A protein surface rich in carboxylates poses a particular problem for a binder: its charged groups are well solvated, and any that are covered need new partners in place of water. The site considered here, on a bacterial DUF2442 domain-containing protein, mixed such groups with neutral polar and hydrophobic side chains across strands, loops and a helical segment. The binder was a helical miniprotein of 66 residues.

Target sequence: MSTYTFPREARIHQVRFDNECIHVKLLDGRVISVPLQWIPTLYNAMPEEREKYEINQNRTMIIWDPDRSTINDEVSIADYIEQKKEIPNVWS

Starting binder sequence: PLEGLSPVERDFYDFLIKTARTFARYRERYEAVAGEPEGRREAVAEFLEELSVILKRYLKRLRRHA

The predicted pose of the binder on its target:
């Protein structure tokens, strides 16, 4: 785990699947839901194969290794939440 | 346009797109730390870790098409 953290940076806590989406809970409390249709390797795979993932050390990617699953892909969670610099909401 | 791409071409473009997105995030992280040497080293390290994942997966896809 990195000792330096950028504000609002997406780090994966939990991953869950249902029939339509992958749901990713982040360490900062956000929940990101991505339609499986956006990720054909997951959409076209059997549900039990989706469960055979790993999370990288920095907790930024979900990885399916073809030695463990029929899926050979990786998902960077930031790609699906538009990890743009947040406008500071400290002013009111 | 991406229509009509072979599986090999689609895999290569997917690799390039993911690499470009990861590099863009690295640039944002690096610039955001504004002279913080520890933060800049971590931005580089995170970029390299993510790139290695993307590359390893692409190489496995390439071997399957050979």
């Amino acid at each position: 785990m990195s000792t330096y953290t950028f504000p609002r940076e997406a780090r994966i806590h939990q991953v869950r699947f249902d029939n339509e989406c992958i749901h990713v809970k982040l360490l900062d409390g956000r929940v990101i839901s991505v339609p499986l249709q956006w990720i054909p390797t997951l959409y076209n795979a059997m549900p039990e194969e989706r469960e055979k993932y790993e999370i990288n050390q920095n907790r930024t990617m979900i990885i399916w290794d073809p030695d463990r699953s029929t899926i050979n892909d990786e998902v960077s969670i930031a790609d699906y939440i538009e990890q743009k610099k947040e406008i500071p909401n400290v002013w009111s | 346009p991406l229509e009509g791409l072979s599986p090999v071409e689609r895999d290569f473009y997917d690799f390039l797109i993911k690499t470009a997105r990861t590099f863009a995030r690295y640039r944002e992280r690096y610039e955001a730390v504004a002279g913080e040497p520890e933060g800049r080293r971590e931005a580089v390290a995170e970029f390299l870790e993510e790139l290695s994942v993307i590359l390893k997966r692409y190489l496995k896809r390439l071997r399957r098409h050979a």

All structures and binding effects described here were predicted by computation, not measured in a laboratory. In the starting model, binder helix 1 paired Lys18 with target Asp73 and Glu74, Arg25 with target Asp79, and Arg29 with target Glu9. Helix 2 lay across the target strands, its Val53 resting against target Met61, Ile63 and Glu74. Each binder mutant was made from, and compared with, the best design then available, termed the parent sequence.

## Mutant 1

Variant E9Q/E28R/V33L had a higher predicted affinity for the target than the parent sequence. None of the new side chains made a persistent target contact, and the packing of binder Val33 against target Tyr4 and Phe6 was lost, so the contacts did not explain the gain. All three mutations were carried forward.

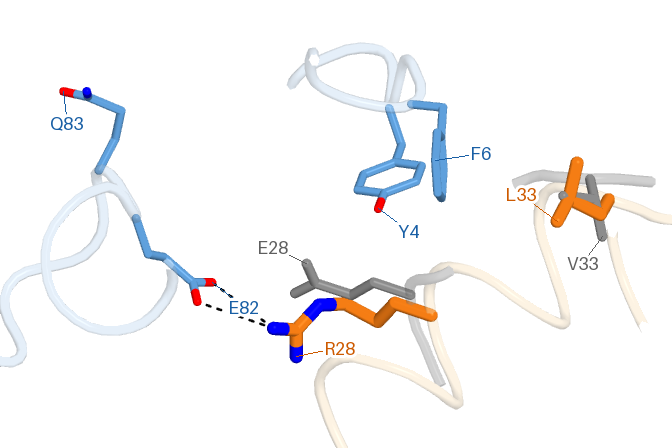
V33L and E28R with target Tyr4, Phe6, Glu82 and Gln83, showing old side chains in gray, new ones in orange and target residues in blue. Dashes in these pictures mark polar contacts in a single prediction; the text goes by what most predictions agree on, which may be fewer bonds.

## Mutant 2

For the E49D/R57E/R64L mutant, predicted binding deteriorated sharply, and no reliable complex could be modelled. Binder Arg57 had lain against target Asn72, Asp73 and Glu74, where a glutamate would plausibly be repelled. Binder Glu49 and Arg64 had also formed hydrogen bonds to the target, however, so the loss could not be assigned to one mutation.

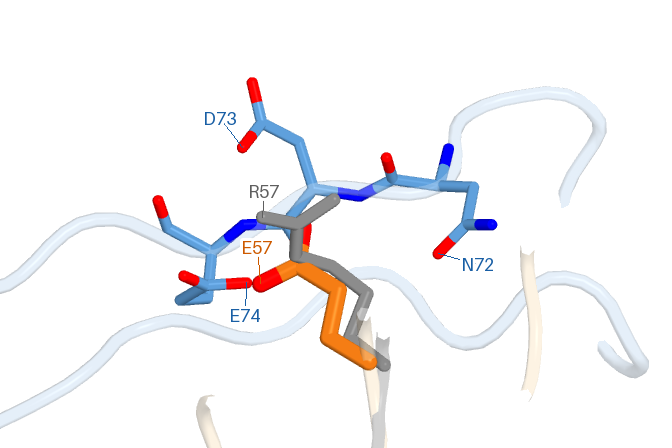
R57E, laid onto the parent pose, with target Asn72, Asp73 and Glu74.

## Mutant 3

Compared with the parent sequence, E50D/K60H produced roughly equivalent predicted binding, and it was not adopted. The shorter binder Asp50 kept contact with target Thr60 and Met61, while exchanging a hydrogen bond to target Ser76 for bonds to Asn56 and Asn58. Binder His60 still touched target Pro66 but lacked the lysine's salt bridges to target Asp65 and Asp67. Gains and losses may have cancelled.

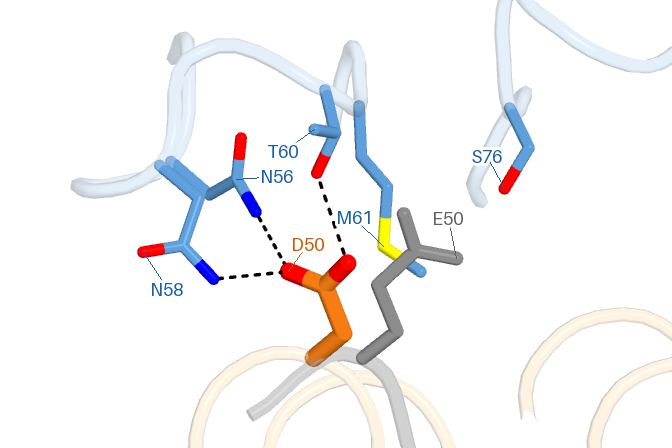
E50D with target Asn56, Asn58, Thr60, Met61 and Ser76.

## Mutant 4

The computed affinity of E50K/K60L was far lower than that of the parent sequence, and its placement on the target was uncertain. Binder Glu50 had hydrogen-bonded to target Thr60 and Ser76, and lysine cannot substitute as an acceptor. Nor could binder Leu60 form salt bridges with target Asp65 and Asp67. Either change might have contributed.

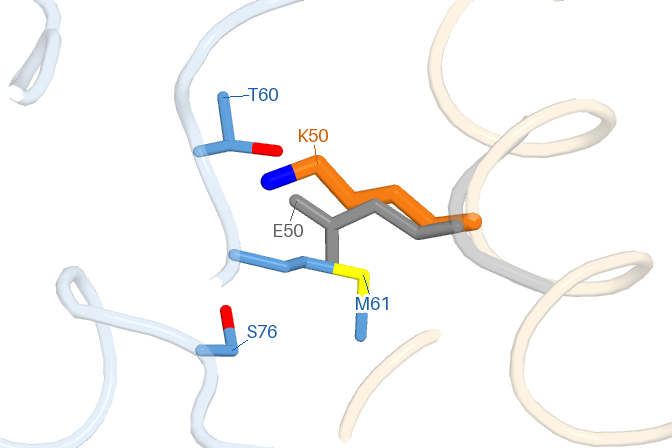
E50K, superimposed on the parent pose, with target Thr60, Met61 and Ser76.

## Mutant 5

For V53I/R57Q, binding to the target was predicted to improve greatly. The larger binder Ile53 stayed against target Met61 and Ile63 and touched Asn56 instead of Glu74. Binder Arg57 had lain along target residues 72 to 74 without a salt bridge, whereas the glutamine packed against target Ile63 and Glu74 and hydrogen-bonded to Glu74 and the Trp64 backbone. Fuller hydrophobic packing and better-satisfied polar groups may both have helped, and this mutant became the parent sequence.

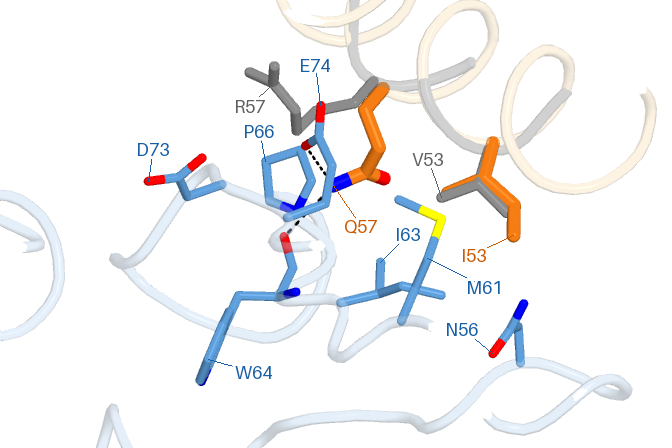
R57Q and V53I with target Asn56, Met61, Ile63, Trp64 and Glu74.

## Mutant 6

R61V/R63N in the binder produced much looser predicted binding than the parent sequence. Binder Arg61 had hydrogen-bonded to target Asn72 and formed a salt bridge with Glu74, while the short, apolar valine only grazed target Pro66 and Asn72. Binder position 63 had no lasting contact in either form, making R61V the likelier cause, although it was not tested alone.

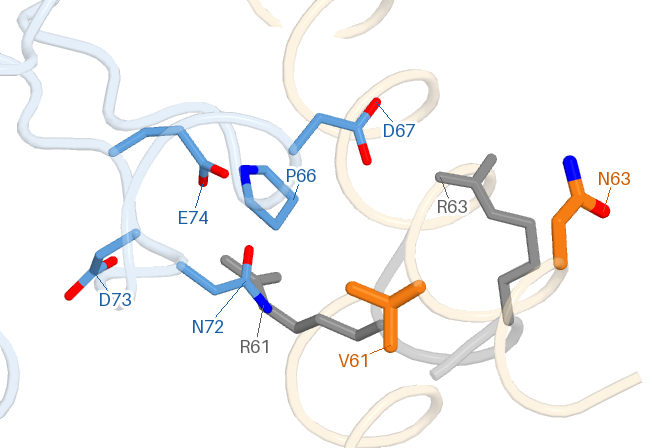
R61V and R63N with target Pro66, Asp67, Asn72, Asp73 and Glu74.

## Mutant 7

Variant E49Q/Q57D had a far lower predicted affinity than the parent sequence and yielded no dependable binding mode. Binder Gln57 had donated hydrogen bonds beside target Glu74; aspartate cannot do so and would probably be repelled there. The accompanying mutation may also have disturbed the bonds from binder position 49 to target Asn56, Gln57 and Asn58.

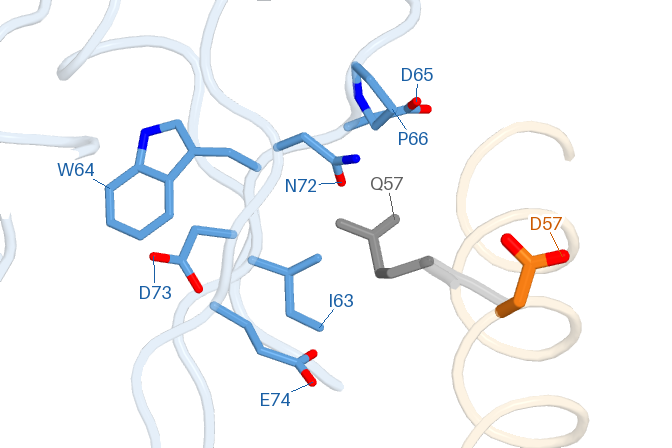
Q57D with target Ile63, Trp64, Asp65, Asp73 and Glu74.

## Mutant 8

For the E49D/Q57L mutant, modelled binding improved. Binder Leu57 gave up the glutamine's hydrogen bonds but kept its packing against target Ile63 and Glu74, suggesting that an apolar group could occupy this spot at a lower desolvation cost. Binder Asp49 retained hydrogen bonds to target Asn56 and Asn58, although the glutamate's packing and backbone contacts were lost. Both mutations entered the parent sequence, their separate effects unresolved.

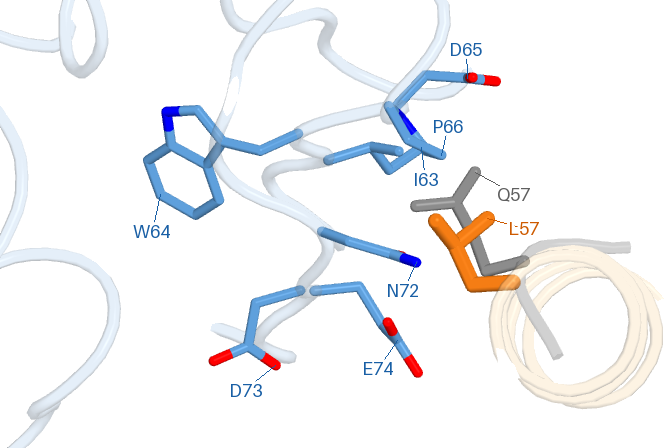
Q57L with target Ile63, Trp64, Glu74 and neighbouring residues.

## Mutant 9

Relative to the parent sequence, R25M/E46Q/R61K gave much looser computed binding, and the binder could not be placed with confidence. The mutations removed the charges that had paired binder Arg25 with target Asp79 and binder Glu46 with target Arg11. Binder Lys61 kept its charge but may not have reproduced the arginine's contacts with target Asn72 and Glu74.

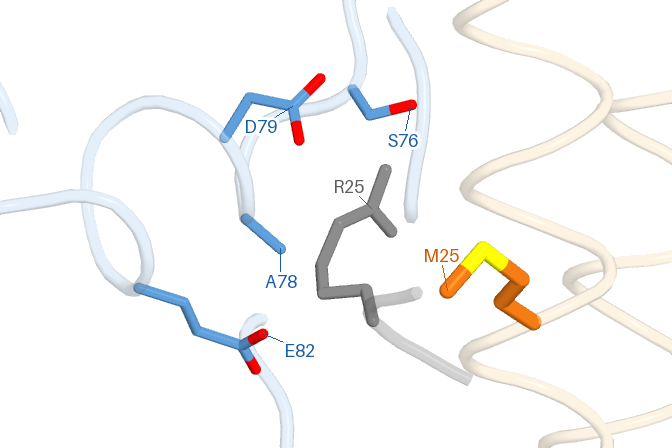
R25M, laid onto the parent pose, with target Ser76, Ala78, Asp79 and Glu82.

## Mutant 10

The predicted affinity of R29M/L57N/R64K was far below that of the parent sequence. Binder Met29 lay against target Phe6 and Pro7, forfeiting the salt bridge to target Glu9, and binder Asn57 hydrogen-bonded to target Glu74 but no longer reached Ile63. A new bond from binder Lys64 to the backbone of target Pro66 apparently did not compensate.

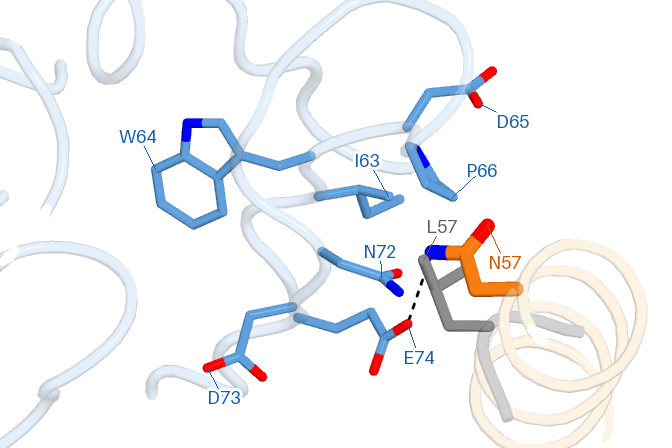
L57N with target Ile63, Pro66, Glu74 and neighbouring residues.

## Mutant 11

For L33Q/D49Y, binding was predicted to deteriorate. Binder Tyr49 rested on target Asn56 and Asn58 and bonded to the backbone of target Gln57, but lost the aspartate's hydrogen bonds to both asparagines. Binder Glu50 also lost its bond to target Ser76, while binder position 33 still had no stable contact. The bulky ring may have fitted this polar loop less well.

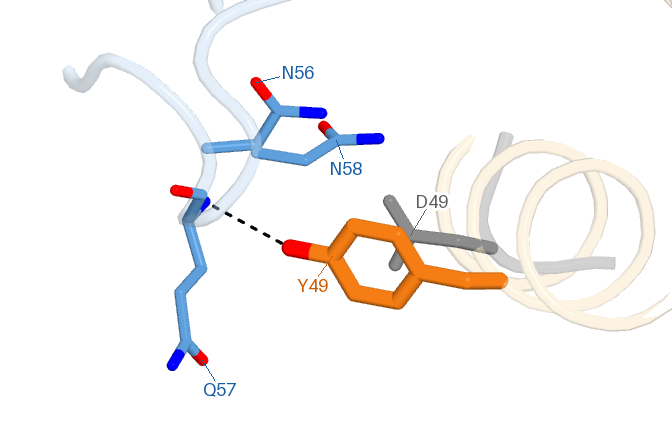
D49Y with target Asn56, Gln57 and Asn58.

## Mutant 12

R25M/Y26K produced much looser modelled binding than the parent sequence. Binder Met25 preserved packing against target Ala78 and Glu82, but not the hydrogen bond to Ser76 or the salt bridge to Asp79, suggesting that packing alone was insufficient. Binder Tyr26 had only brushed target Thr60, and the lysine found no steady partner, though a contribution from this mutation could not be excluded.

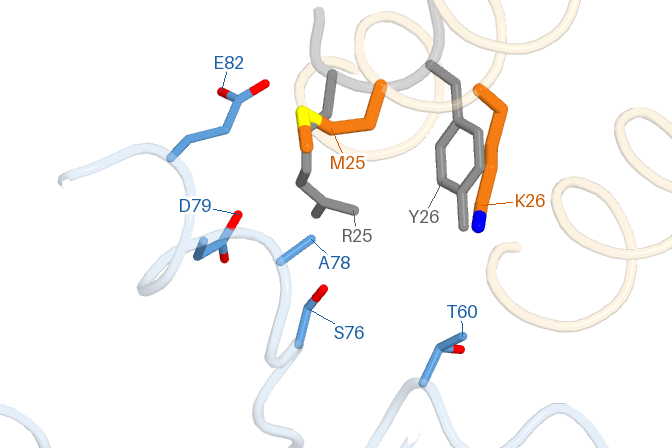
R25M and Y26K with target Thr60, Ser76, Ala78, Asp79 and Glu82.

## Mutant 13

Variant L33A/L57N had a much lower computed affinity than the parent sequence. Binder Asn57 again traded contact with target Ile63 for a hydrogen bond to Glu74, and the salt bridge between binder Arg21 and target Asp79 disappeared. Neither leucine nor alanine at binder position 33 engaged the target steadily, so any effect of that mutation went unexplained.

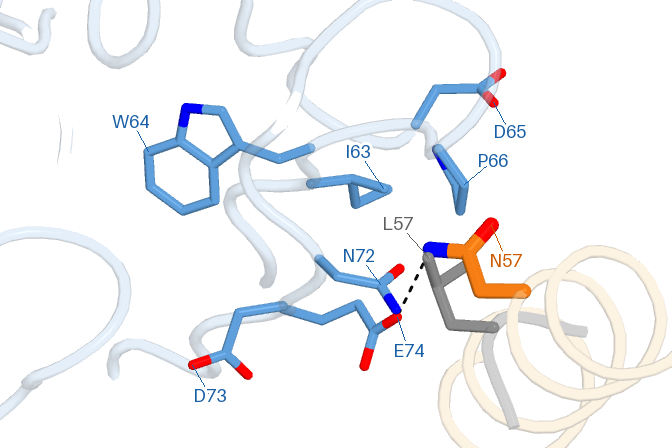
L57N with target Ile63, Asn72, Asp73 and Glu74.

## Mutant 14

For the L57N/R64K mutant, predicted binding weakened. Binder Asn57 touched target Pro66 and bonded to Glu74, without the leucine's packing against Ile63 and Glu74, and binder Lys64 made no persistent contact. Lost hydrophobic contact was therefore a plausible cause. Mutant 10, which differed only by R29M, had fared worse still, implying that binder Arg29 contributed in its own right.

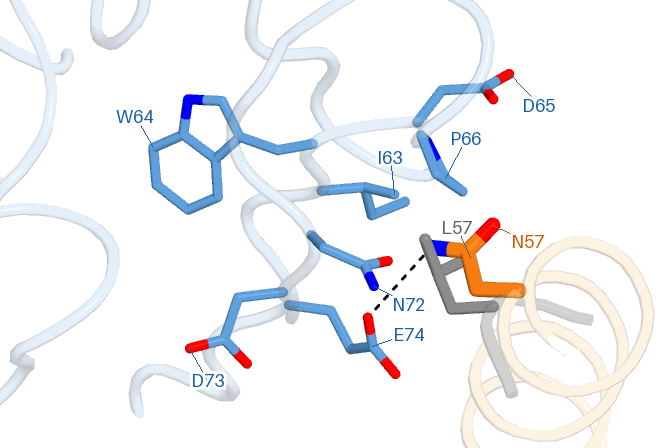
L57N with target Ile63, Asp65, Pro66 and Glu74.

## Mutant 15

Compared with the parent sequence, R25K/R29H/I54Y produced far looser predicted binding. Binder Lys25 kept contact with target Ser76 and Ala78 but, despite its charge, formed no salt bridge to Asp79. Binder His29 lay against target Pro7 instead of pairing with Glu9. These losses may have outweighed any benefit from the closer packing of binder Tyr54 against target Met61 and Glu74.

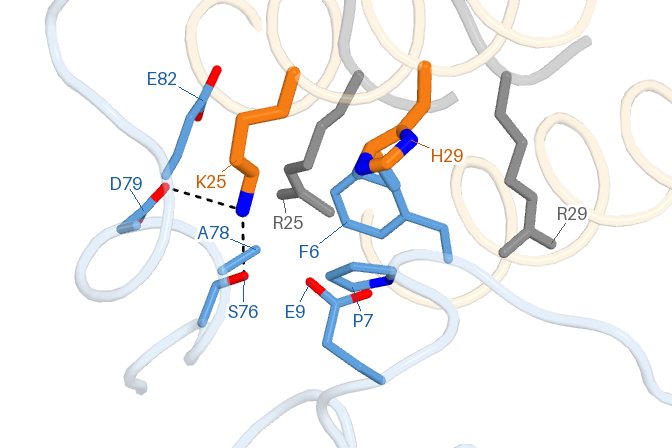
R25K and R29H with target Pro7, Glu9, Ser76, Ala78 and Asp79.

## Mutant 16

The modelled affinity of R29K/K56N/R64M was lower than that of the parent sequence. Binder Lys29 maintained the salt bridge to target Glu9, and binder Met64 gained packing against target Pro66. The clearest loss was the ion pair between binder Lys56 and target Asp65, a possible explanation that this combination could not isolate.

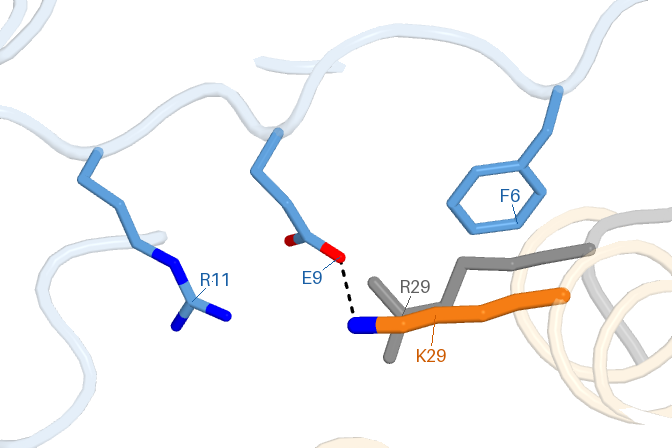
R29K with target Phe6, Glu9 and Arg11.

## Mutant 17

For R25H/D49N/L57K, binding to the target was predicted to decline. Binder His25 retained only packing against target Ala78, whereas binder Asn49 preserved the hydrogen bonds to target Asn56 and Asn58. Binder Lys57 formed salt bridges with target Asp73 and Glu74 but left Ile63. The added ion pairs seemingly did not make up for the contacts surrendered.

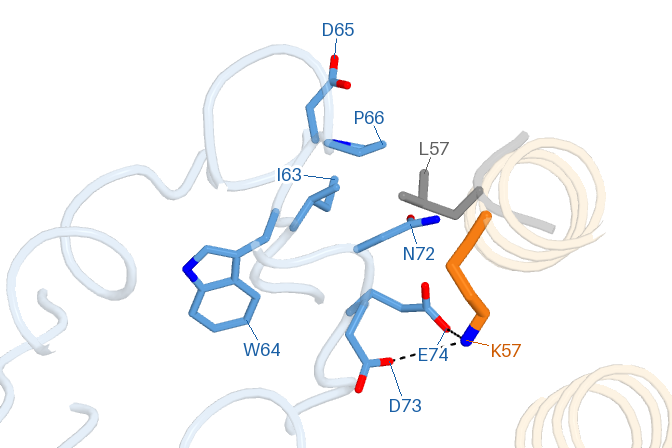
L57K with target Ile63, Asn72, Asp73 and Glu74.

## The final design and the preferences of the site

The best design was mutant 8, which carried E9Q/E28R/V33L/E49D/V53I/R57L relative to the starting binder and was predicted to bind far better than it, with a confidently modelled interface.

Final binder sequence: PLEGLSPVQRDFYDFLIKTARTFARYRRRYEALAGEPEGRREAVAEFLDELSIILKLYLKRLRRHA

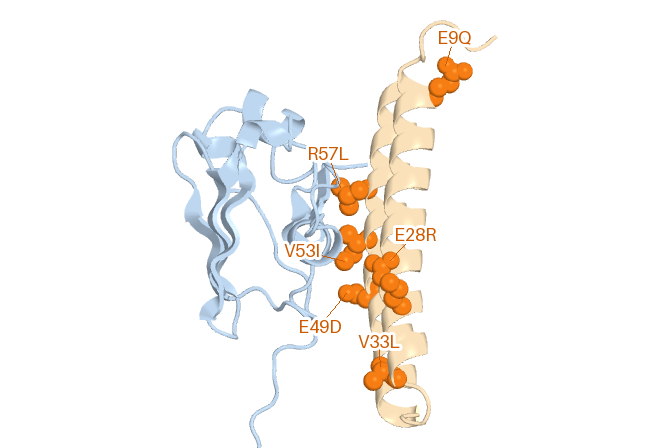
The whole final complex, with the target in pale blue, the binder in pale orange and the side chains that differ from the start as orange spheres.

The predictions favored a small hydrophobic centre surrounded by matched polar groups, although the role of each position was inferred from combined mutations. At the centre, binder Ile53 and Leu57 together covered target Met61 and Ile63. Glutamine, which also reached target Ile63, served well at binder position 57, whereas every mutant that introduced an acid, asparagine or lysine there fared worse. Nearby, the preferred sequences kept carboxylates at binder positions 49 and 50, hydrogen-bonded to target Asn56, Asn58, Thr60 and Ser76, and at position 46, opposite target Arg11.

Around this centre, the models favored long basic side chains: binder Arg25 for target Ser76 and Asp79, Arg29 for target Glu9, Arg61 for target Asn72 and Glu74, and Lys56 for target Asp65. Binder Lys18, Arg21, Arg28 and Lys60 supplied further salt bridges, though histidine was tolerated at position 60 alongside E50D. The changes to avoid, on these predictions, were replacing binder Arg25, Arg29 or Arg61, reversing the charge at position 50, placing a bulky ring at position 49, and giving position 57 a side chain that was acidic or failed to pack against target Ile63.